Student: The target is a putative nickel-responsive regulator: MSPITRFGISMDSKLLNRFDKLISEQGYSNRSEAFRDLVRDRLVKEEWESEELETVGTITIIYDHHKRELAETIIDHQHHRYDSIISTLHVHLDVHNCLEVLAVKGKAKDIKKIADELISTKGVKHGKLVMTSTGENL

The starting minibinder is: GKPFRKPFKLNNLKVILIARPVKDKDSEEDKEILELEKEYYREKFRRFGVSEEEIEEFVKTLEELFEKYGAEGVEIINYLKKYR

The two are predicted to dock like this:
Amino acid sequence: MSPITRFGISMDSKLLNRFDKLISEQGYSNRSEAFRDLVRDRLVKEEWESEELETVGTITIIYDHHKRELAETIIDHQHHRYDSIISTLHVHLDVHNCLEVLAVKGKAKDIKKIADELISTKGVKHGKLVMTSTGENL
Amino acid sequence: GKPFRKPFKLNNLKVILIARPVKDKDSEEDKEILELEKEYYREKFRRFGVSEEEIEEFVKTLEELFEKYGAEGVEIINYLKKYR
């Protein structure tokens, strides 16, 4: 009796080919081993962030302004997370690409939640959270 | 030169428009970007309780800067005043 669950993933073929090449170079024998390690690493990161520590950071996203749902989501986060967002920088790269940088301060878990919600929103092409320090302990 | 700067105090927000010349403006692309930005900031500032008069002043200024400097030359910085 095995607690193994099988599931399928649909993925862009070019992205998958790049993943296969990478994990082969890293010494993985199959996708399942590599994927499990990615999942474990992501879950461990969430556990490291369980503390209620105050921190500062930036959330950087690239997105398409034509996506109305995305614009509304960005505005909602700025309004609902008013306590955690210090400032934003909005830069026009071209008609389909806006750069938004949000300077954030608050509990690590709250900042990560904002970042996860923004980055996972349909229409965000790429995003990254960088957490650092208030400088007090440096 | 110095980049153009114009601060706005909009209800509980401080917003700074910064503009500098860019080498190659694309007036048709800039116009499309401008209309998207006007819609975005009208919705944003209304949600933050900014008066319609102040919103239109900001939007007019943004439009003037897009015309003079191009969209690529204009940056928008928002400060949320929760740090007082």

Tutor: All structures and outcomes here are computed, and none has been confirmed by experiment.

Student: What does V74N+I77Y+Y83V do?

Tutor: Predicted affinity is essentially unchanged. In the binder's edge strand, Tyr77 gains contact with target Leu89, but Asn74 lacks valine's backbone hydrogen bond to target His92. In the binder's tail, Val83 gives up the contact with target Ile86. The parent sequence stays.

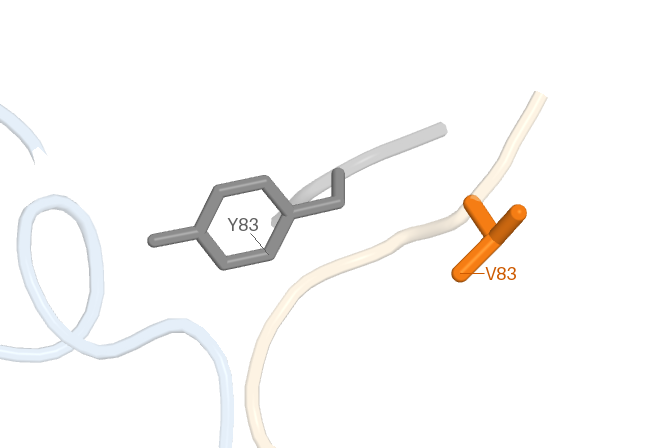
Y83V, with the old binder overlaid on the new pose and no target residue near enough to draw; close-ups show old side chains gray, new ones orange and target residues blue. In every panel, a dashed line is a polar contact in that particular model; a bond that most other predictions lack is treated as absent in the text.

Student: And L36S+K82R?

Tutor: The modelled interface holds level, so neither swap is kept. Ser36, in the binder's first helix, still meets target His66 and adds a hydrogen bond to the backbone of target His65. Arg82 keeps lysine's charge but loses its salt bridge to target Asp83.

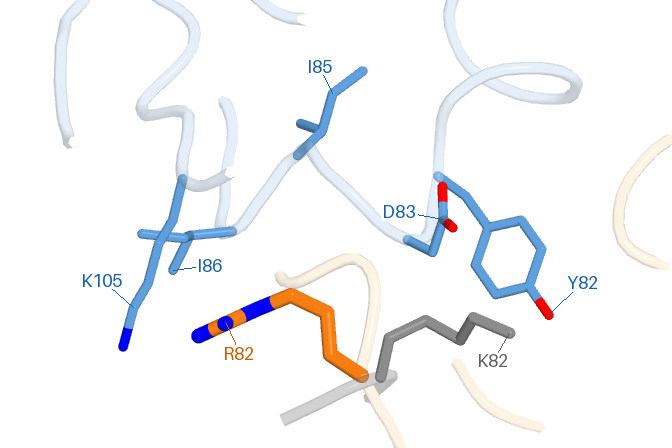
K82R beside target Tyr82, Asp83 and Ile85.

Student: What about E29R+I33H+Y83M?

Tutor: Predicted affinity hardly moves, and the parent sequence stands. Binder His33 covers target His92, Asp94 and Val95, as isoleucine does. Arg29 loses a hydrogen bond to that valine's backbone, and Met83 leaves target Ile86, so those contacts look dispensable.

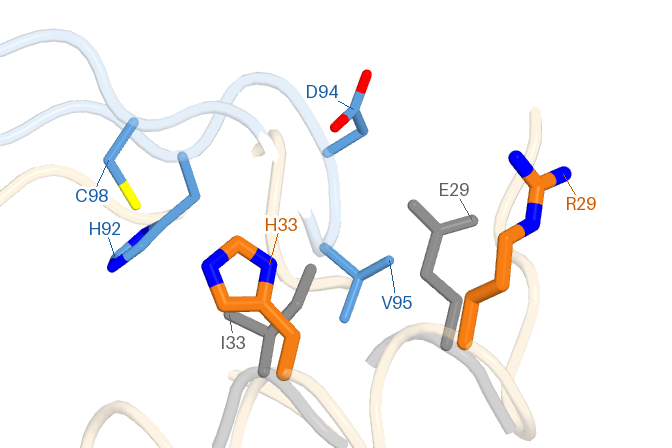
I33H and E29R near target His92, Asp94 and Val95.

Student: How does R5E+E37D fare?

Tutor: The modelled interface improves, and this becomes the parent sequence. Binder position 5 has no stable target contact before or after. On the first helix, Asp37 keeps hydrogen bonds to target His65 and His92 while letting go of His90. A shorter acid may fit these histidines better, though neither swap is tested alone.

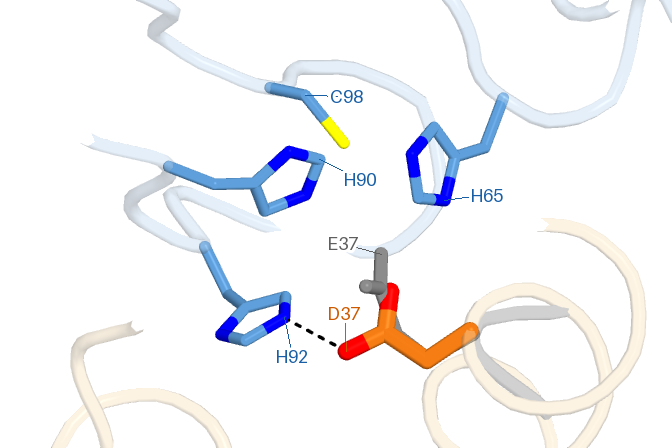
E37D among target His65, His90 and His92.

Student: What happens with D37E+V74E?

Tutor: Predicted affinity is lower, so both are dropped. Binder Glu37 hydrogen-bonds to target His90 in place of His65. Glu74 loses valine's backbone bond to target His92, and binder Phe66 and Ala71 stop nestling against that ring. Weaker support around His92 may contribute.

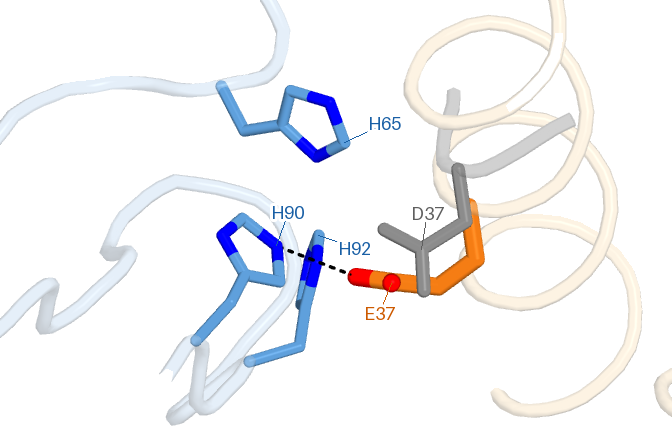
D37E with target His65, His90 and His92.

Student: And E39L+A71S?

Tutor: There is no clear change in the modelled interface, and we keep the parent sequence. Binder Leu39 cannot form glutamate's salt bridge with target Arg68, apparently at little cost. Ser71, small like alanine, preserves the loop's contact and backbone bond with target His92.

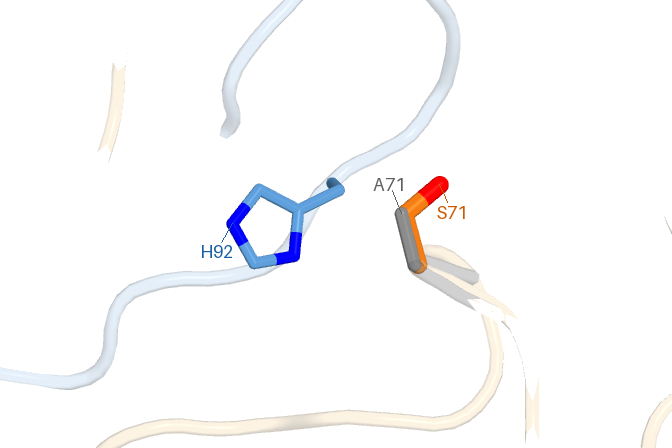
A71S next to target His92.

Student: What comes of D37H+L80P?

Tutor: The modelled interface deteriorates sharply, leaving no reliable placement for the binder, and the design is discarded. In the parent sequence, Asp37 bonds to target His65 and His92, and Leu80 pairs backbones with target Ile86. Histidine removes the acid, and proline has no backbone NH to donate. Either could be responsible.

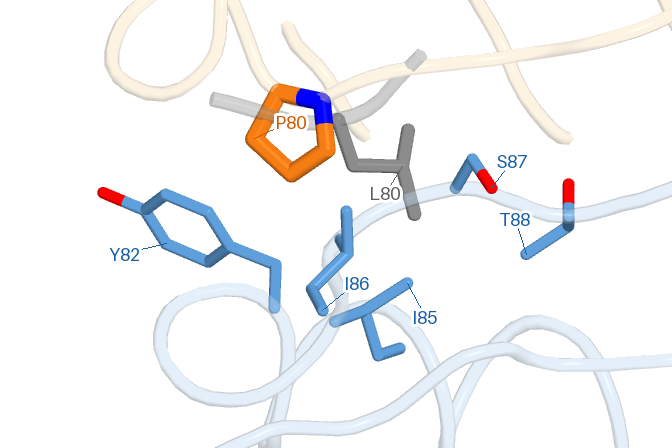
L80P near target Tyr82, Ile85 and Ile86.

Student: How about R47Y+A71H?

Tutor: This design has lower predicted affinity and is set aside. Tyr47, on the binder's first helix, lies against target Ile75 and His79, but replaces arginine's salt bridge to Asp76 with a neutral hydrogen bond. Binder His71 only grazes target His92, and the backbone bonds from binder positions 71 and 74 to that residue disappear.

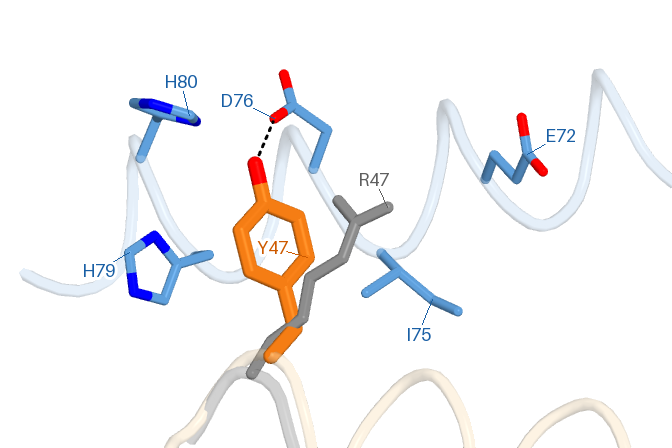
R47Y facing target Ile75, Asp76 and His79.

Student: What does A71I+Y79F+L80F give?

Tutor: About the same predicted affinity, so nothing carries forward. Binder Phe79 meets target Ser87 as tyrosine does. Phe80 extends leucine's contact with target Ile85 to Gln78 and Tyr82, but loses the backbone pairing with Ile86. Ile71 touches target His92 and Asp94 without alanine's backbone bond. Added packing may be offset by lost hydrogen bonds.

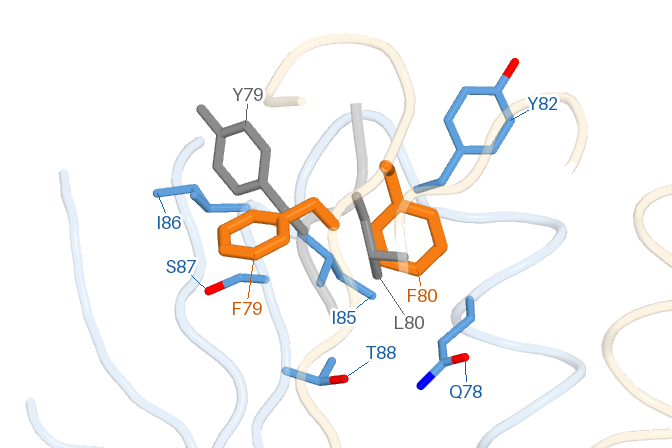
L80F and Y79F with target Gln78, Tyr82, Ile85 and Ser87.

Student: And K44Y+R47Q?

Tutor: Predicted affinity is much lower, with no trustworthy binding arrangement, so the parent sequence remains. Its Lys44 and Arg47 both rest on target Ile75, with the lysine bonding to target Gln78 and the arginine pairing with Asp76. Long, positive side chains seem to suit this target helix, and the design removes both.

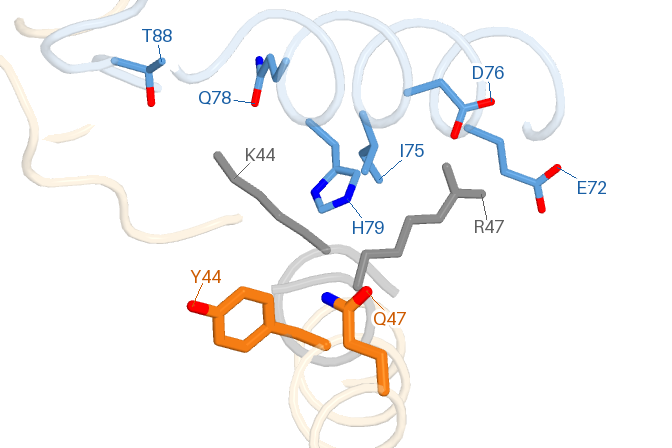
K44Y and R47Q overlaid on the earlier design's pose, near target Ile75, Asp76 and Gln78.

Student: What is the effect of E29D+L36E?

Tutor: The modelled interface is much as before, and neither swap is adopted. Binder Asp29 still touches target Val95, and Glu36 lies against target His65 and His66 as leucine does. Position 36 apparently need not be hydrophobic.

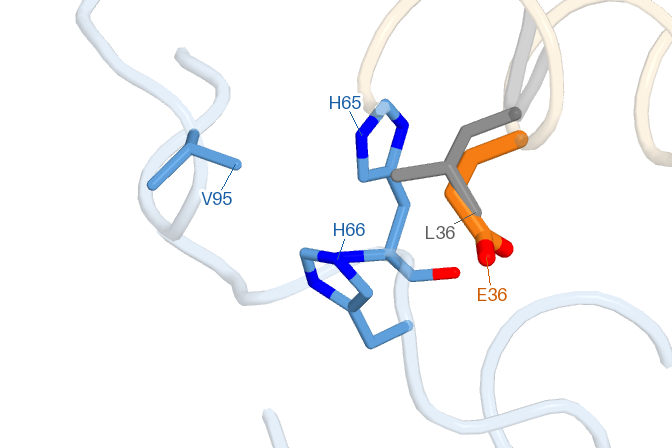
L36E beside target His65 and His66.

Student: How does R47N+K82M turn out?

Tutor: The modelled interface deteriorates severely, with no dependable pose, so it is rejected. Binder Lys82 only brushes target Tyr82 in the parent sequence, which makes Arg47 the likelier loss. Asparagine lacks its reach across target Ile75 and its charge for Asp76. Still, Arg47 is never replaced alone.

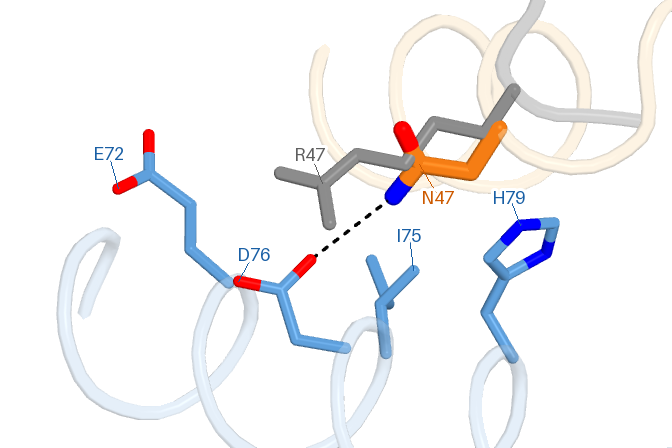
R47N near target Ile75, Asp76 and His79.

Student: What about D30N+E72Q+L80F?

Tutor: Predicted affinity is higher, giving a new parent sequence. Binder position 30 stays out of steady contact. Gln72 hydrogen-bonds to the backbone of target Leu93, whereas glutamate only skims His92; an amide can donate a bond that a carboxylate cannot. Phe80 spreads over target Gln78, Tyr82, Ile85 and Thr88, this time keeping the backbone pairing with Ile86. Both may help, but their shares are unknown.

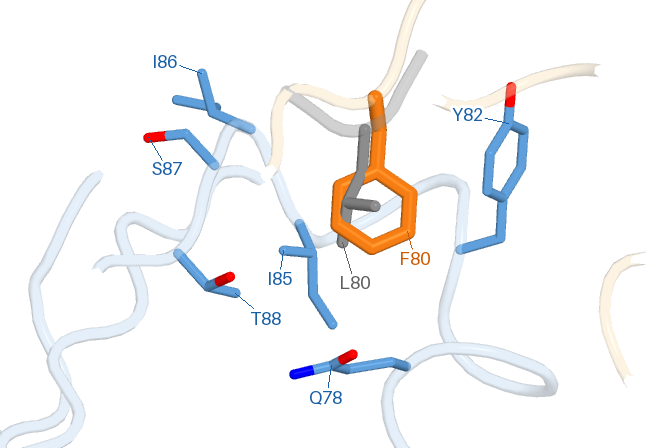
L80F among target Gln78, Tyr82, Ile85, Ile86 and Thr88.

Student: And F45Y+A71I?

Tutor: The modelled interface improves, and both swaps join the parent sequence. Binder position 45 makes no lasting target contact either way. Ile71 shifts its side-chain contact from target His92 to Val95, a hydrophobic match, and here retains the backbone bond to His92. Binder Asp26 also bonds to that valine's backbone as Glu29 and Glu32 lose touch, so the gain may involve a wider rearrangement.

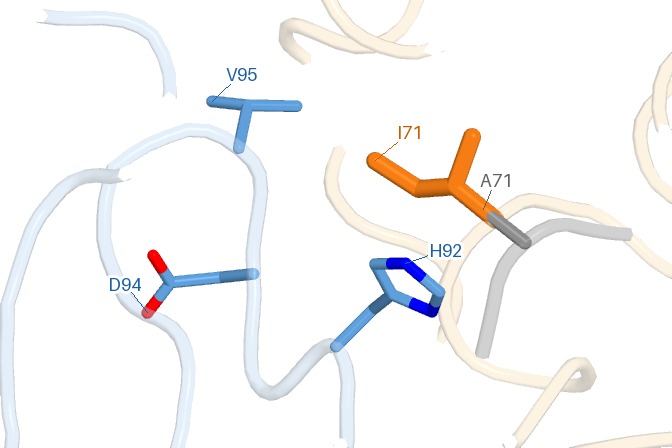
A71I with target His92, Asp94 and Val95.

Student: What does L36A+E75A do?

Tutor: Predicted affinity is far lower, so neither is retained. Binder Ala36 scarcely reaches target His66, and Ala75, in the edge strand, gives up glutamate's contact with target Val91. Binder Asp26 also disengages. Serine and glutamate at 36 both keep the His66 contact, so lost surface coverage at either position could matter.

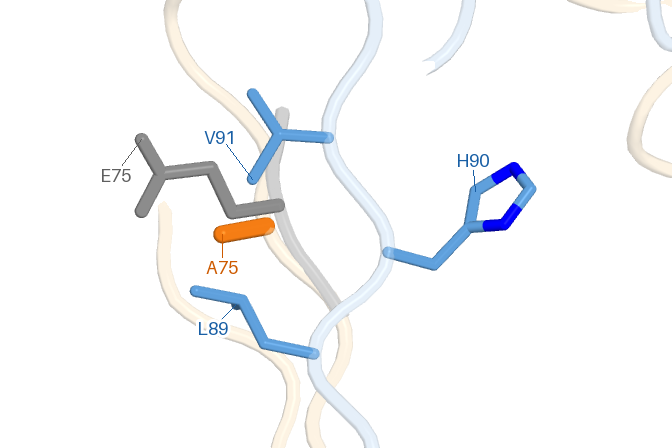
E75A opposite target Leu89, His90 and Val91.

Student: And E39D+K81L?

Tutor: The modelled interface deteriorates greatly, and the parent sequence is kept. Binder Asp39 loses the salt bridge to target Arg68, Leu81 loses lysine's contact and backbone bond with target Tyr82, and binder Asp26 again lets go. The design with E39L tolerates losing that bridge, so I suspect K81L, though the contacts cannot settle it.

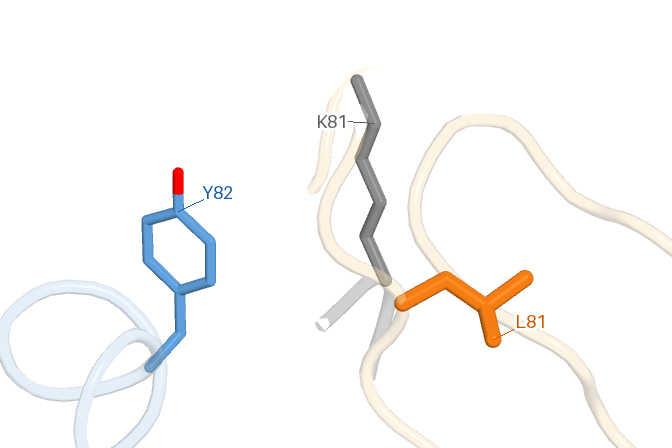
K81L beside target Tyr82.

Student: Which design is best overall?

Tutor: The one carrying R5E+D30N+E37D+F45Y+A71I+E72Q+L80F, with far higher predicted affinity than the start and a confidently modelled interface: GKPFEKPFKLNNLKVILIARPVKDKDSEENKEILELDKEYYREKYRRFGVSEEEIEEFVKTLEELFEKYGIQGVEIINYFKKYR

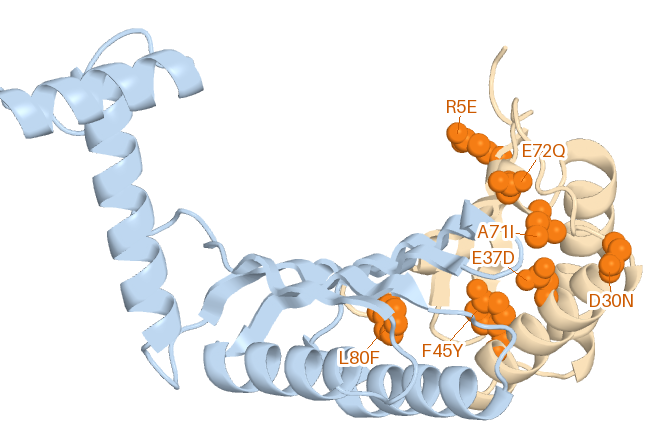
The final complex, with the target pale blue, the binder pale orange and side chains changed from the start as orange spheres.

Student: So what does this target want from a binder?

Tutor: The predictions favor an edge strand backed by a helix. Binder Val74, Ile76, Asn78 and Phe80 make backbone bonds along target His92, His90, Thr88 and Ile86. Around that pairing, they favor a hydrophobic residue at 71 for target Val95, an amide at 72 for Leu93's backbone, a side chain at 75 long enough to reach Val91, and an aromatic at 80 with Lys81 beside Tyr82.

On the binder's helix, they favor a short acid at 37 near target His65, with Tyr40 and Phe48 covering the target's helix and long, positive Lys44 and Arg47 reaching target Glu100 and Asp76.

They argue against replacing Arg47, putting proline at 80, trimming 36 and 75 to alanine together, or adding bulk at the cost of backbone bonds. Because every design combines swaps, each single-position preference remains an inference.